The surface this nanobody covers is mostly helical and strongly acidic. Aspartates and glutamates line much of it, a few greasy side chains sit between them, and a polar loop runs along one side. The target is an XRE family transcriptional regulator from Pseudomonadota, and the sequence shown may be only one domain of it.

Target sequence: MSVLIKTVAEHWEFVSPLVRKPKSEDDYDCLVRAVDELLEITGDDESHPLMSLVDIIGDWIEEWDHTHHPMAQASGEEVLGYMMREHGLTQSDLPGVGTQSVVSEILSGKRKLNLRQIRWLAERFNVPIDVFT

Starting nanobody: QVQLQESGGGLVQAGDSLRLSCTTSGSISRFWYMGWFRQAPGEEREFGASISREGYTYYADSVKGRFTISRDNAKNTVYLQMNSLKAEDTAVYYCAATRRVRPGGEEDYQYWGQGTQVTVSS

Structure prediction before any mutation:
Amino acid sequence: MSVLIKTVAEHWEFVSPLVRKPKSEDDYDCLVRAVDELLEITGDDESHPLMSLVDIIGDWIEEWDHTHHPMAQASGEEVLGYMMREHGLTQSDLPGVGTQSVVSEILSGKRKLNLRQIRWLAERFNVPIDVFT
Amino acid sequence: QVQLQESGGGLVQAGDSLRLSCTTSGSISRFWYMGWFRQAPGEEREFGASISREGYTYYADSVKGRFTISRDNAKNTVYLQMNSLKAEDTAVYYCAATRRVRPGGEEDYQYWGQGTQVTVSS
């Protein structure tokens, strides 16, 4: 066994909680926070030794977003429009958001979703609350 | 210092195509997302399209199928190909970039260009 592999094996317990692909939304959230902290350490130094760790974890986060949060870049109002089309819902089918006119104003951008409406939507569509934030 | 510069805007007819470019002052690979937002007169700025560092693309419903975002890392440039333009596409188009791995919306984008005007006449 090479010295490198022996050294890695001896220290793996200290890094393995972070260096793993996410298997749950909680894992994903943890990795997002970790990368944000790593980026504060590295600052603008693109050659920082920790950038290879940022790249590895960031790629896993990006893949998770693509797979589990296909509308991660869209506003909550845009996500609502997408979800309605996917589920065949009309503007009158969202009692937890409001009346048809309230939904219409949200979809047109005249009104923003509030936290109560966002929580209702997350439950209705069985998705994490941050899908609509 | 990060600087974003848009180009390619102009006046076109409905049904025409237009390609916007956004060039950065440094490597675009340091940004986890780059994208285009737009602001029509009297409206709030809205999401148009974005591209992740690995190349995954995201589009607002209003432009999906007509707009294509792409990137060229060697030229530090992101493009927005806009086809089948409509009068409602008239807006100032802003290039934006972020180092956040999961931006929630425009408030998470840290770097912005000055904007380029696109006007679509009927």
């Amino acid at each position: 066994m090479s010295v490198l592999i022996k050294t890695v094996a001896e220290h793996w317990e200290f890094v393995s909680p972070l260096v793993r692909k996410p298997k749950s939304e909680d894992d994903y959230d943890c990795l997002v926070r970790a990368v944000d902290e790593l980026l504060e350490i590295t600052g603008d130094d693109e050659s920082h030794p920790l950038m290879s760790l940022v790249d590895i974890i960031g790629d896993w986060i990006e893949e998770w977003d693509h797979t589990h949060h296909p509308m991660a870049q869209a506003s909550g109002e845009e996500v609502l429009g997408y979800m309605m089309r996917e589920h065949g819902l009309t503007q009158s089918d969202l009692p937890g958001v409001g009346t048809q006119s309230v939904v219409s104003e949200i979809l047109s951008g005249k009104r923003k979703l509030n936290l109560r409406q966002i929580r209702w939507l997350a439950e209705r569509f069985n998705v994490p609350i941050d899908v609509f934030t | 210092q990060v600087q974003l510069q848009e180009s390619g805007g102009g006046l076109v007819q409905a049904g025409d195509s237009l390609r916007l470019s956004c060039t950065t002052s440094g490597s675009i690979s340091r940004f986890w997302y780059m994208g285009w937002f737009r602001q029509a007169p009297g409206e709030e700025r809205e999401f148009g399209a974005s591209i992740s560092r690995e190349g995954y693309t995201y589009y607002a419903d209003s432009v999906k199928g007509r707009f294509t975002i792409s990137r060229d890392n060697a030229k530090n440039t992101v493009y927005l190909q806009m086809n089948s333009l409509k009068a409602e596409d008239t807006a100032v188009y802003y290039c934006a970039a972020t180092r956040r791995v999961r931006p929630g919306g425009e408030e998470d984008y840290q770097y912005w260009g000055q904007g380029t005007q696109v006007t679509v006449s009927s």

Residue numbers simply count along each chain as shown, not by an antibody numbering scheme. Everything below is computed, not measured: a structure prediction model's view of the interface, rather than an assay, decides each verdict. Whether any of these nanobodies really binds is unknown.

In the starting model, all three binder loops touch the target. From CDR1, Trp32 lies against the target's Val54, Asp55 and Gly58. From CDR2, Arg53 forms salt bridges with Asp55 and Asp59, while Ser52, Glu54 and Tyr56 gather around Glu62. From CDR3, Val101 reaches the greasy pair Val35 and Ile61, and Arg102 meets Tyr28 and Asp65. Each round changes one or two binder residues of the parent sequence, the best design so far. A mutation is carried forward only if it scores above that parent.

The first round tries W32L in CDR1. It scores below the parent sequence, which stays as it was. Trp32 had covered the target's Val54, Asp55 and Gly58 with its broad ring system. With leucine there, the model no longer settles on a trustworthy placement, so no new contacts can be read. A likely reason is size: leucine is greasy too, but it is smaller and has no aromatic ring to spread over this patch.

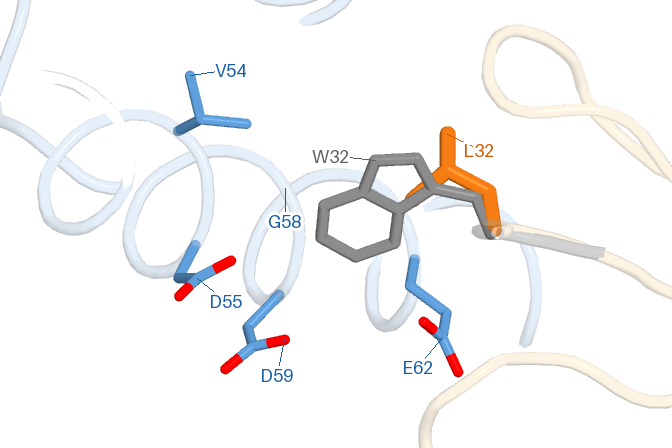
W32L, with the old side chain in gray, the new one in orange and the target's Val54, Asp55, Gly58, Asp59 and Glu62 in blue; the variant is laid onto the earlier design's pose. In every panel, a dashed line is a polar contact in that particular model; the text goes by what most predictions agree on, which may be fewer bonds.

R53N comes next, in CDR2. The calculation disfavors it, and Arg53 stays. In the parent, this arginine forms salt bridges with two target acids, Asp55 and Asp59. Asparagine is polar but uncharged, so it cannot replace either one, and the predicted placement becomes unreliable. The loss of positive charge beside two negative ones is the probable cause.

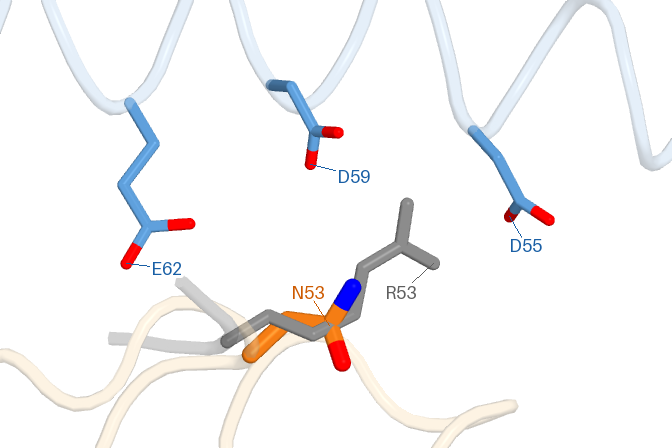
R53N, shown with the target's Asp55, Asp59 and Glu62.

Another round turns to CDR1 with Y33G, which removes a whole side chain. The prediction calls it level with the parent, so it is not kept. Tyr33 had rested on the target's Gln73, and glycine makes no lasting contact. The binder also shifts: Arg53 loses its salt bridge with Asp59 and Tyr109 its hydrogen bond to Gln73, while Val101 now reaches Gly58 and Arg102 reaches Val32. Perhaps these changes offset one another; at least, the tyrosine's contact with Gln73 does not seem essential.

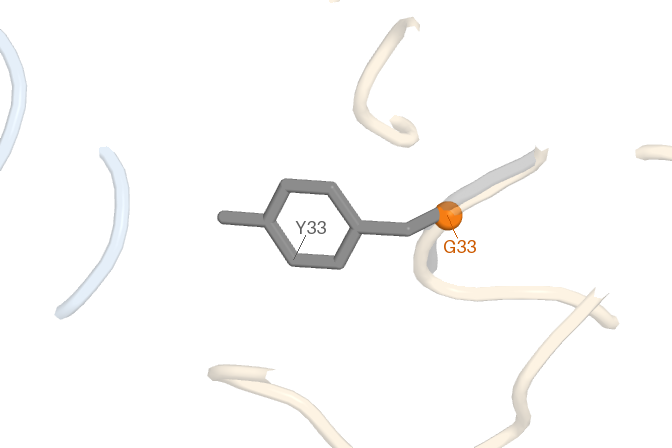
Y33G, with the old binder laid onto the new pose; no target residue is close enough to be drawn.

A double mutation in CDR3 follows, V101R with R102Y. Together they are predicted to impair binding, and the parent sequence is unchanged. Val101 had sat against the target's Val35 and Ile61, while Arg102 made a hydrogen bond to Tyr28 and lay against Tyr28 and Asp65. The model gives no dependable placement for either replacement. Putting a charged arginine where valine met two greasy residues looks unfavorable, but the round cannot say which mutation does the harm.

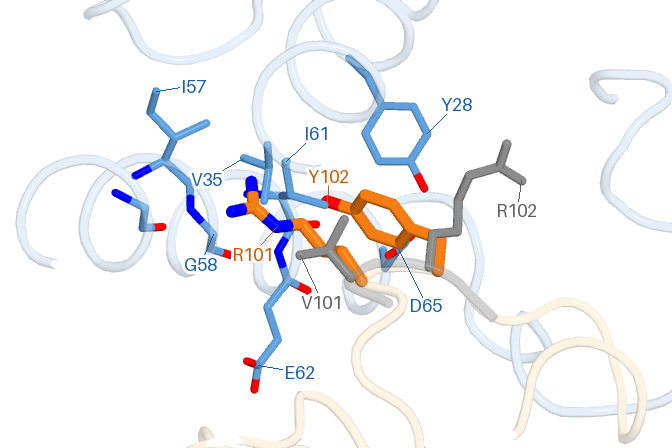
V101R and R102Y, laid onto the earlier design's pose, with target residues including Tyr28, Val35, Ile61 and Asp65.

Y56Q, in CDR2, is tested by itself. It comes out behind in the prediction, and Tyr56 remains. The tyrosine had leaned on the target's Glu62 and His66. Glutamine has neither an aromatic ring to lay against His66 nor a charge to pair with Glu62, which may be why the model loses confidence in where the binder sits.

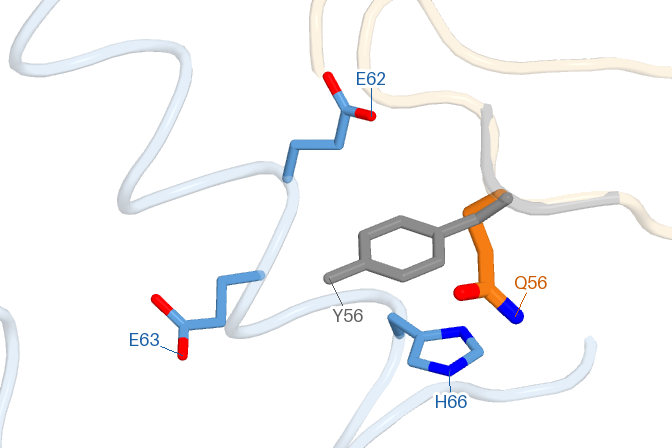
Y56Q, laid onto the earlier design's pose, with the target's Glu62, Glu63 and His66.

In CDR3, P103T replaces a rigid proline with a small polar residue. The score hardly moves, and the parent sequence stands. Pro103 had touched the target's Gln73, whereas Thr103 holds no steady contact. Elsewhere, Glu54 no longer rests on Asp59, and Tyr109 loses its hydrogen bond to Gln73. As with Y33G, contacts around Gln73 disappear at little predicted cost, which suggests that they contribute little.

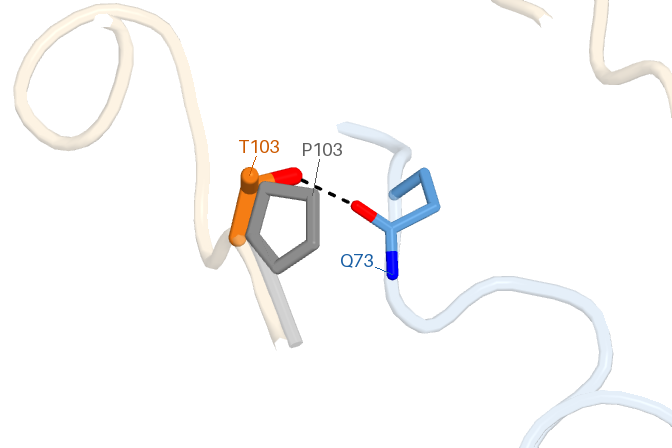
P103T, shown with the target's Gln73.

S52N makes a modest change in CDR2, from one small polar side chain to a somewhat larger one. It scores below the parent sequence and is dropped. Ser52 had both touched the target's Glu62 and hydrogen-bonded to it. Asparagine can form hydrogen bonds as well, so polarity alone does not explain the result. Its extra bulk in a close contact is one possibility, but with no reliable placement the model cannot confirm it.

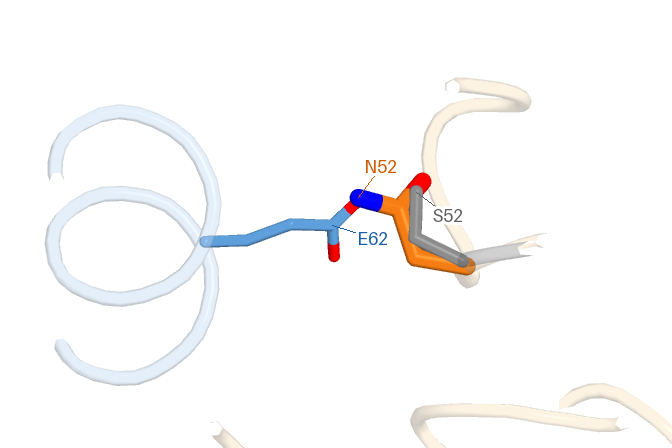
S52N, laid onto the earlier design's pose, with the target's Glu62.

Y56R in CDR2 is paired with R102I in CDR3. The pair is predicted to improve binding, and both mutations enter the parent sequence. Arg56 keeps the contact with the target's His66 and adds a salt bridge with Glu62. Ile102 gives up the hydrogen bond to Tyr28 but touches Tyr28, Val32, Ile61 and Asp65. The binder shifts as well: Trp32 gains a hydrogen bond to Glu62, Tyr58 gains one to His66, and Arg100 forms a salt bridge with Asp36. In exchange, Arg53 loses its salt bridge with Asp59, and Tyr33 leaves Gln73. A positive charge facing Glu62 and a greasy side chain near Val32 and Ile61 both make chemical sense, but the gain belongs to the pair.

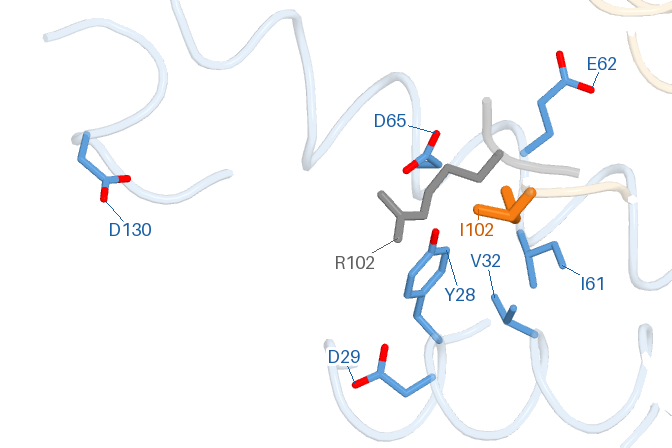
R102I, shown with target residues including Tyr28, Val32, Ile61 and Asp65.

T57I then swaps a polar CDR2 residue for a greasy one of similar size. It falls far below the new parent sequence, so Thr57 stays. Before the change, this residue only just came near the target's Tyr82; afterward, the placement cannot be trusted. So slight a contact does not explain so large a drop, and the cause remains open.

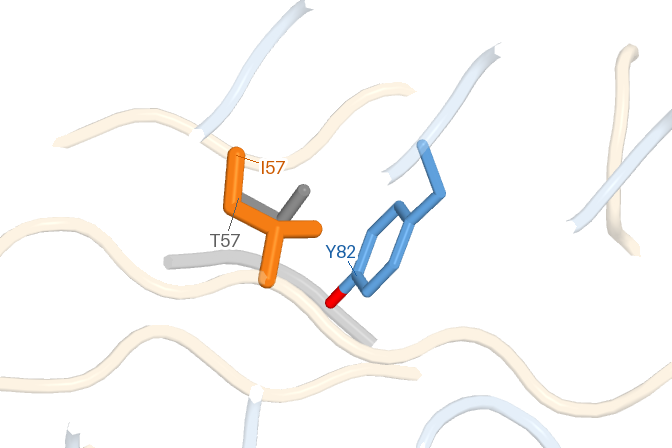
T57I, laid onto the earlier design's pose, with the target's Tyr82.

G104L adds a bulky side chain to CDR3. The calculation strongly disfavors it, and the parent sequence keeps its glycine. Gly104 makes no steady contact with the target, so no lost contact accounts for the fall. The reason may lie in the loop itself: glycine is the most flexible residue, and leucine at this position could upset the shape that presents its neighbors.

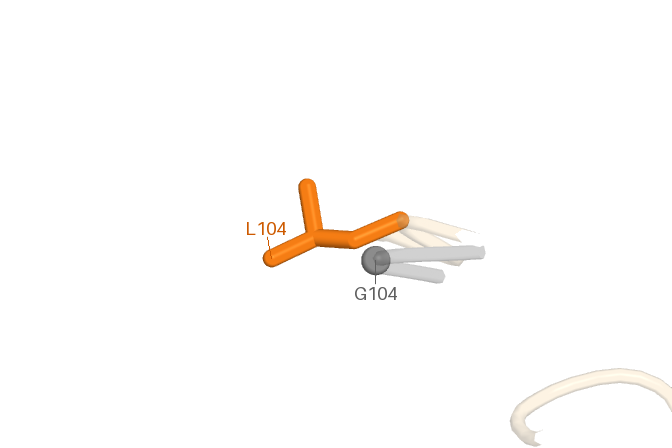
G104L, laid onto the earlier design's pose; no target residue is close enough to be drawn.

G104L also appears in combination with E54F in CDR2. The pair lands far behind the parent sequence, and neither mutation is kept. Glu54 touches the target's Glu62 and sits near Asp59, which carries the same negative charge. Phenylalanine would remove that clash of charges, but the model gives no confident placement. Since G104L alone fares just as badly in kind, this round says little about phenylalanine at position 54.

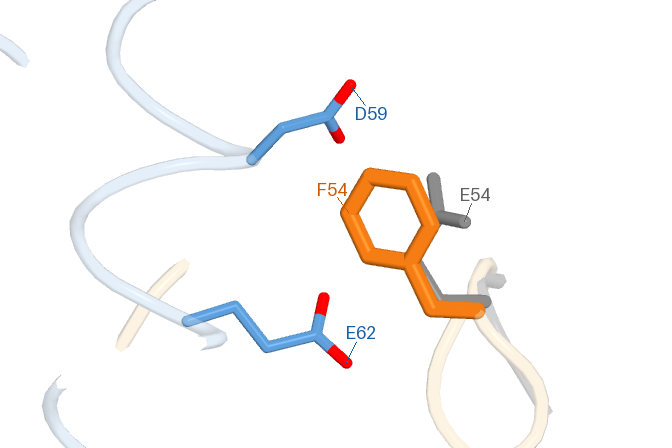
E54F, laid onto the earlier design's pose, with the target's Asp59 and Glu62.

Two CDR2 mutations, R53Y and Y58F, are tried together. They are predicted to impair binding by a wide margin, and the parent sequence is untouched. Arg53 had held a salt bridge with the target's Asp55, and Tyr58 a hydrogen bond to His66. Tyrosine at 53 has no positive charge to offer, and phenylalanine at 58 lacks the hydroxyl group that tyrosine has. Either loss could matter, and the two cannot be separated here.

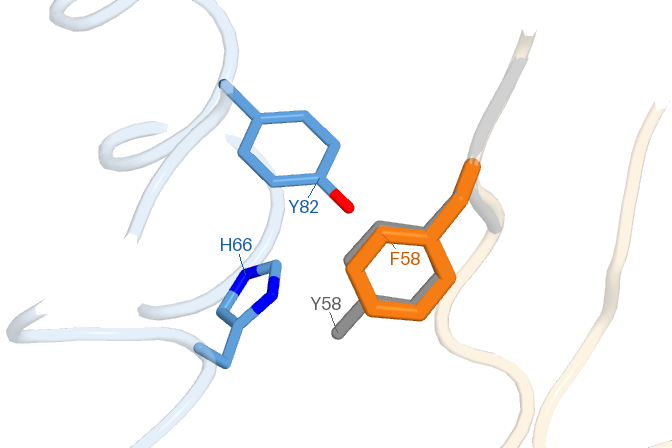
Y58F, laid onto the earlier design's pose, with the target's His66 and Tyr82.

P103R returns to position 103 in CDR3. It scores far above the parent sequence and is carried forward. Pro103 had no steady contact in this parent. Arg103 lies against the target's Asp65, its side chain hydrogen-bonds to the backbone of Asp65 and His69, and its own backbone hydrogen-bonds to Asp65. The binder shifts, and Ile102 loses its contacts with Ile61 and Asp65. As the only mutation in the round, P103R earns the credit, probably because a long, polar, positively charged side chain can reach groups that proline could not.

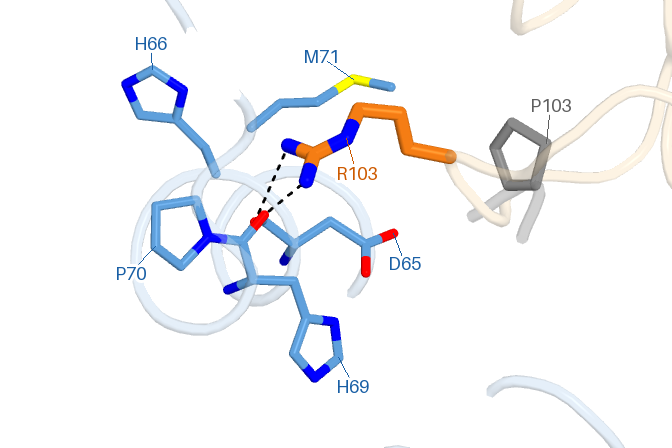
P103R, with the old binder laid onto the new pose and the target's Asp65, His66, His69, Pro70 and Met71 drawn.

E54S replaces an acidic CDR2 residue with a small polar one. It comes out ahead in the prediction, and Ser54 joins the parent sequence. Glu54 had touched the target's Glu62 while its negative charge sat near both Glu62 and Asp59. Ser54 hydrogen-bonds to Glu62 instead. Arg30 loses its salt bridge with Glu46, yet the score still rises. Relief from like charges is the simplest explanation.

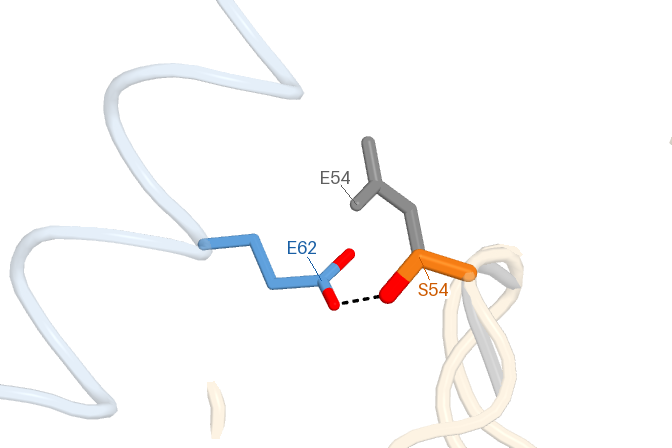
E54S, with the old binder laid onto the new pose and the target's Glu62 drawn.

S27P in CDR1 is combined with Y59H in CDR2. The pair roughly ties with the parent sequence, so neither is adopted. Both positions lie at the margin of the interface, residue 27 near the target's Glu46 and residue 59 near Met71. Neither makes more than a glancing approach before or after the change, which fits the flat result.

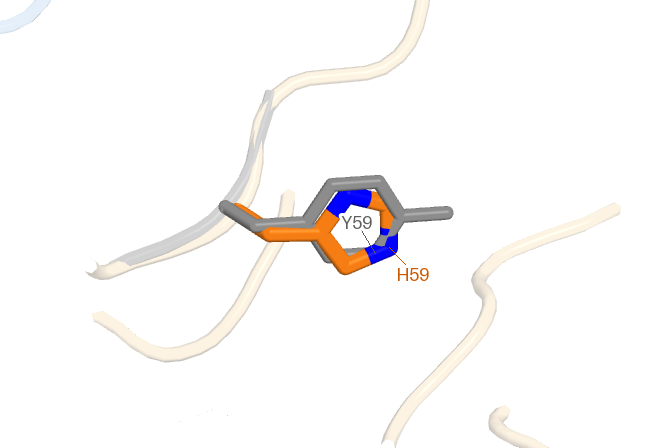
Y59H, with the old binder laid onto the new pose; no target residue is close enough to be drawn.

R100L tests the charge on another CDR3 arginine. It is disfavored by the calculation, and Arg100 remains. In the parent sequence this residue forms a salt bridge with the target's Asp36; Leu100 hardly reaches it. Arg30 recovers its salt bridge with Glu46, but that does not make up the difference. Leucine cannot pair with an acid, so the missing charge is the likely reason.

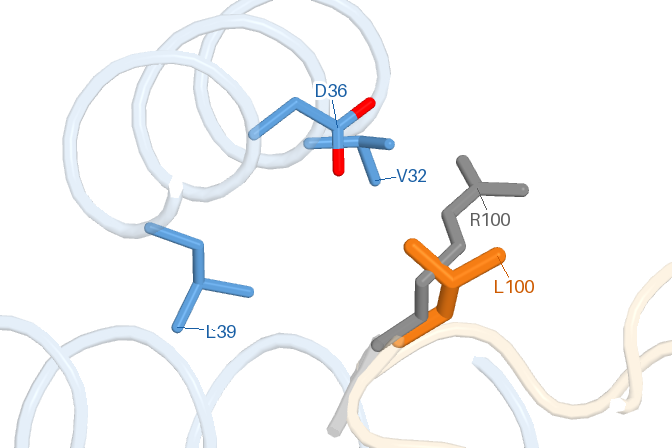
R100L, shown with the target's Val32, Asp36 and Leu39.

R53K keeps the positive charge in CDR2 but changes the group that carries it. The result is about even with the parent sequence, which keeps its arginine. Lys53 forms the same salt bridge with the target's Asp55 that Arg53 did. The positive charge therefore seems to matter more than the exact side chain.

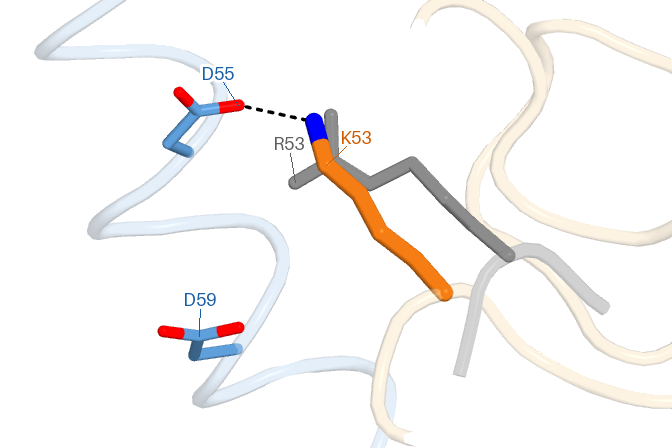
R53K, shown with the target's Asp55 and Asp59.

R56Y puts the original CDR2 tyrosine back into the improved background. It scores below the parent sequence, so Arg56 stays. Tyr56 again lies against the target's Glu62 and His66, but the salt bridge with Glu62 is gone, and so is Trp32's hydrogen bond to that residue. New contacts appear elsewhere, including salt bridges from Arg30 to Glu46 and from Arg99 to Asp44, without rescuing the score. This round isolates position 56: in this background, arginine is favored over tyrosine, plausibly because it can pair with Glu62's charge.

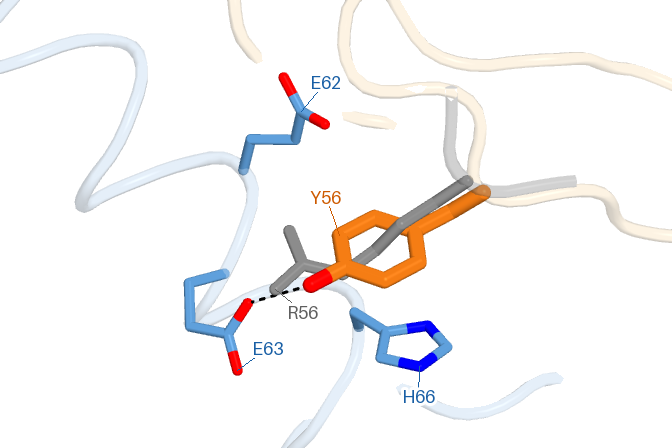
R56Y, shown with the target's Glu62, Glu63 and His66.

The best design overall is therefore the parent sequence that carries E54S, Y56R, R102I and P103R. It scores far above the starting nanobody, and the model is confident in its interface.

Final nanobody: QVQLQESGGGLVQAGDSLRLSCTTSGSISRFWYMGWFRQAPGEEREFGASISRSGRTYYADSVKGRFTISRDNAKNTVYLQMNSLKAEDTAVYYCAATRRVIRGGEEDYQYWGQGTQVTVSS

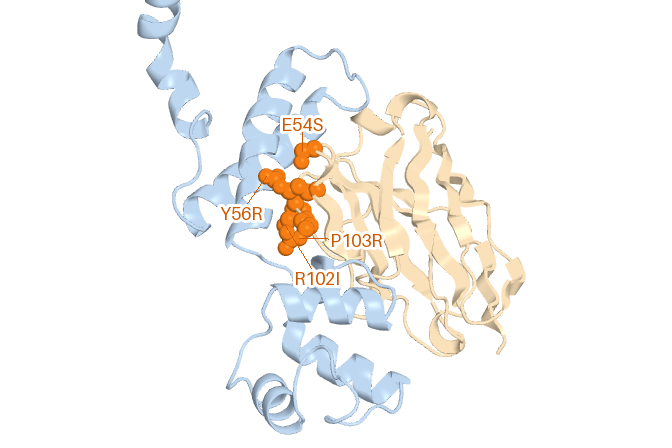
The whole final complex, with the target in pale blue, the binder in pale orange and the side chains that differ from the start as orange spheres.

What does this target want from a binder? Above all, the predictions favor positive charge set against its acids. Position 53 needs a basic side chain facing Asp55: lysine does about as well as arginine, while asparagine falls behind. Position 56 favors arginine, which pairs with Glu62 and rests on His66. Position 100 wants arginine opposite Asp36, and leucine there costs score. Position 103 brings the largest predicted gain once it is arginine, anchored at Asp65 and His69; threonine, tried earlier, made no difference.

Between those charges, the surface calls for shape and grease. Position 32 favors tryptophan's broad ring over leucine, against Asp55 and Gly58. Val101 suits the greasy patch of Val35 and Ile61, though the case against arginine there comes from a double mutation. Isoleucine at 102 was accepted only alongside Y56R, so its own share is unknown. Around Glu62, small polar side chains do well: serine is favored over asparagine at 52 and over glutamate at 54. Tyr58, which hydrogen-bonds to His66, is worth keeping, although its loss was never tested alone.

The predictions also advise against adding acids to a surface already crowded with them, and against disturbing Thr57 or Gly104, which matter far more than their few contacts suggest. The safer places to experiment appear to be those where change cost little: position 33, as tested in the starting background, and positions 27 and 59 at the margin.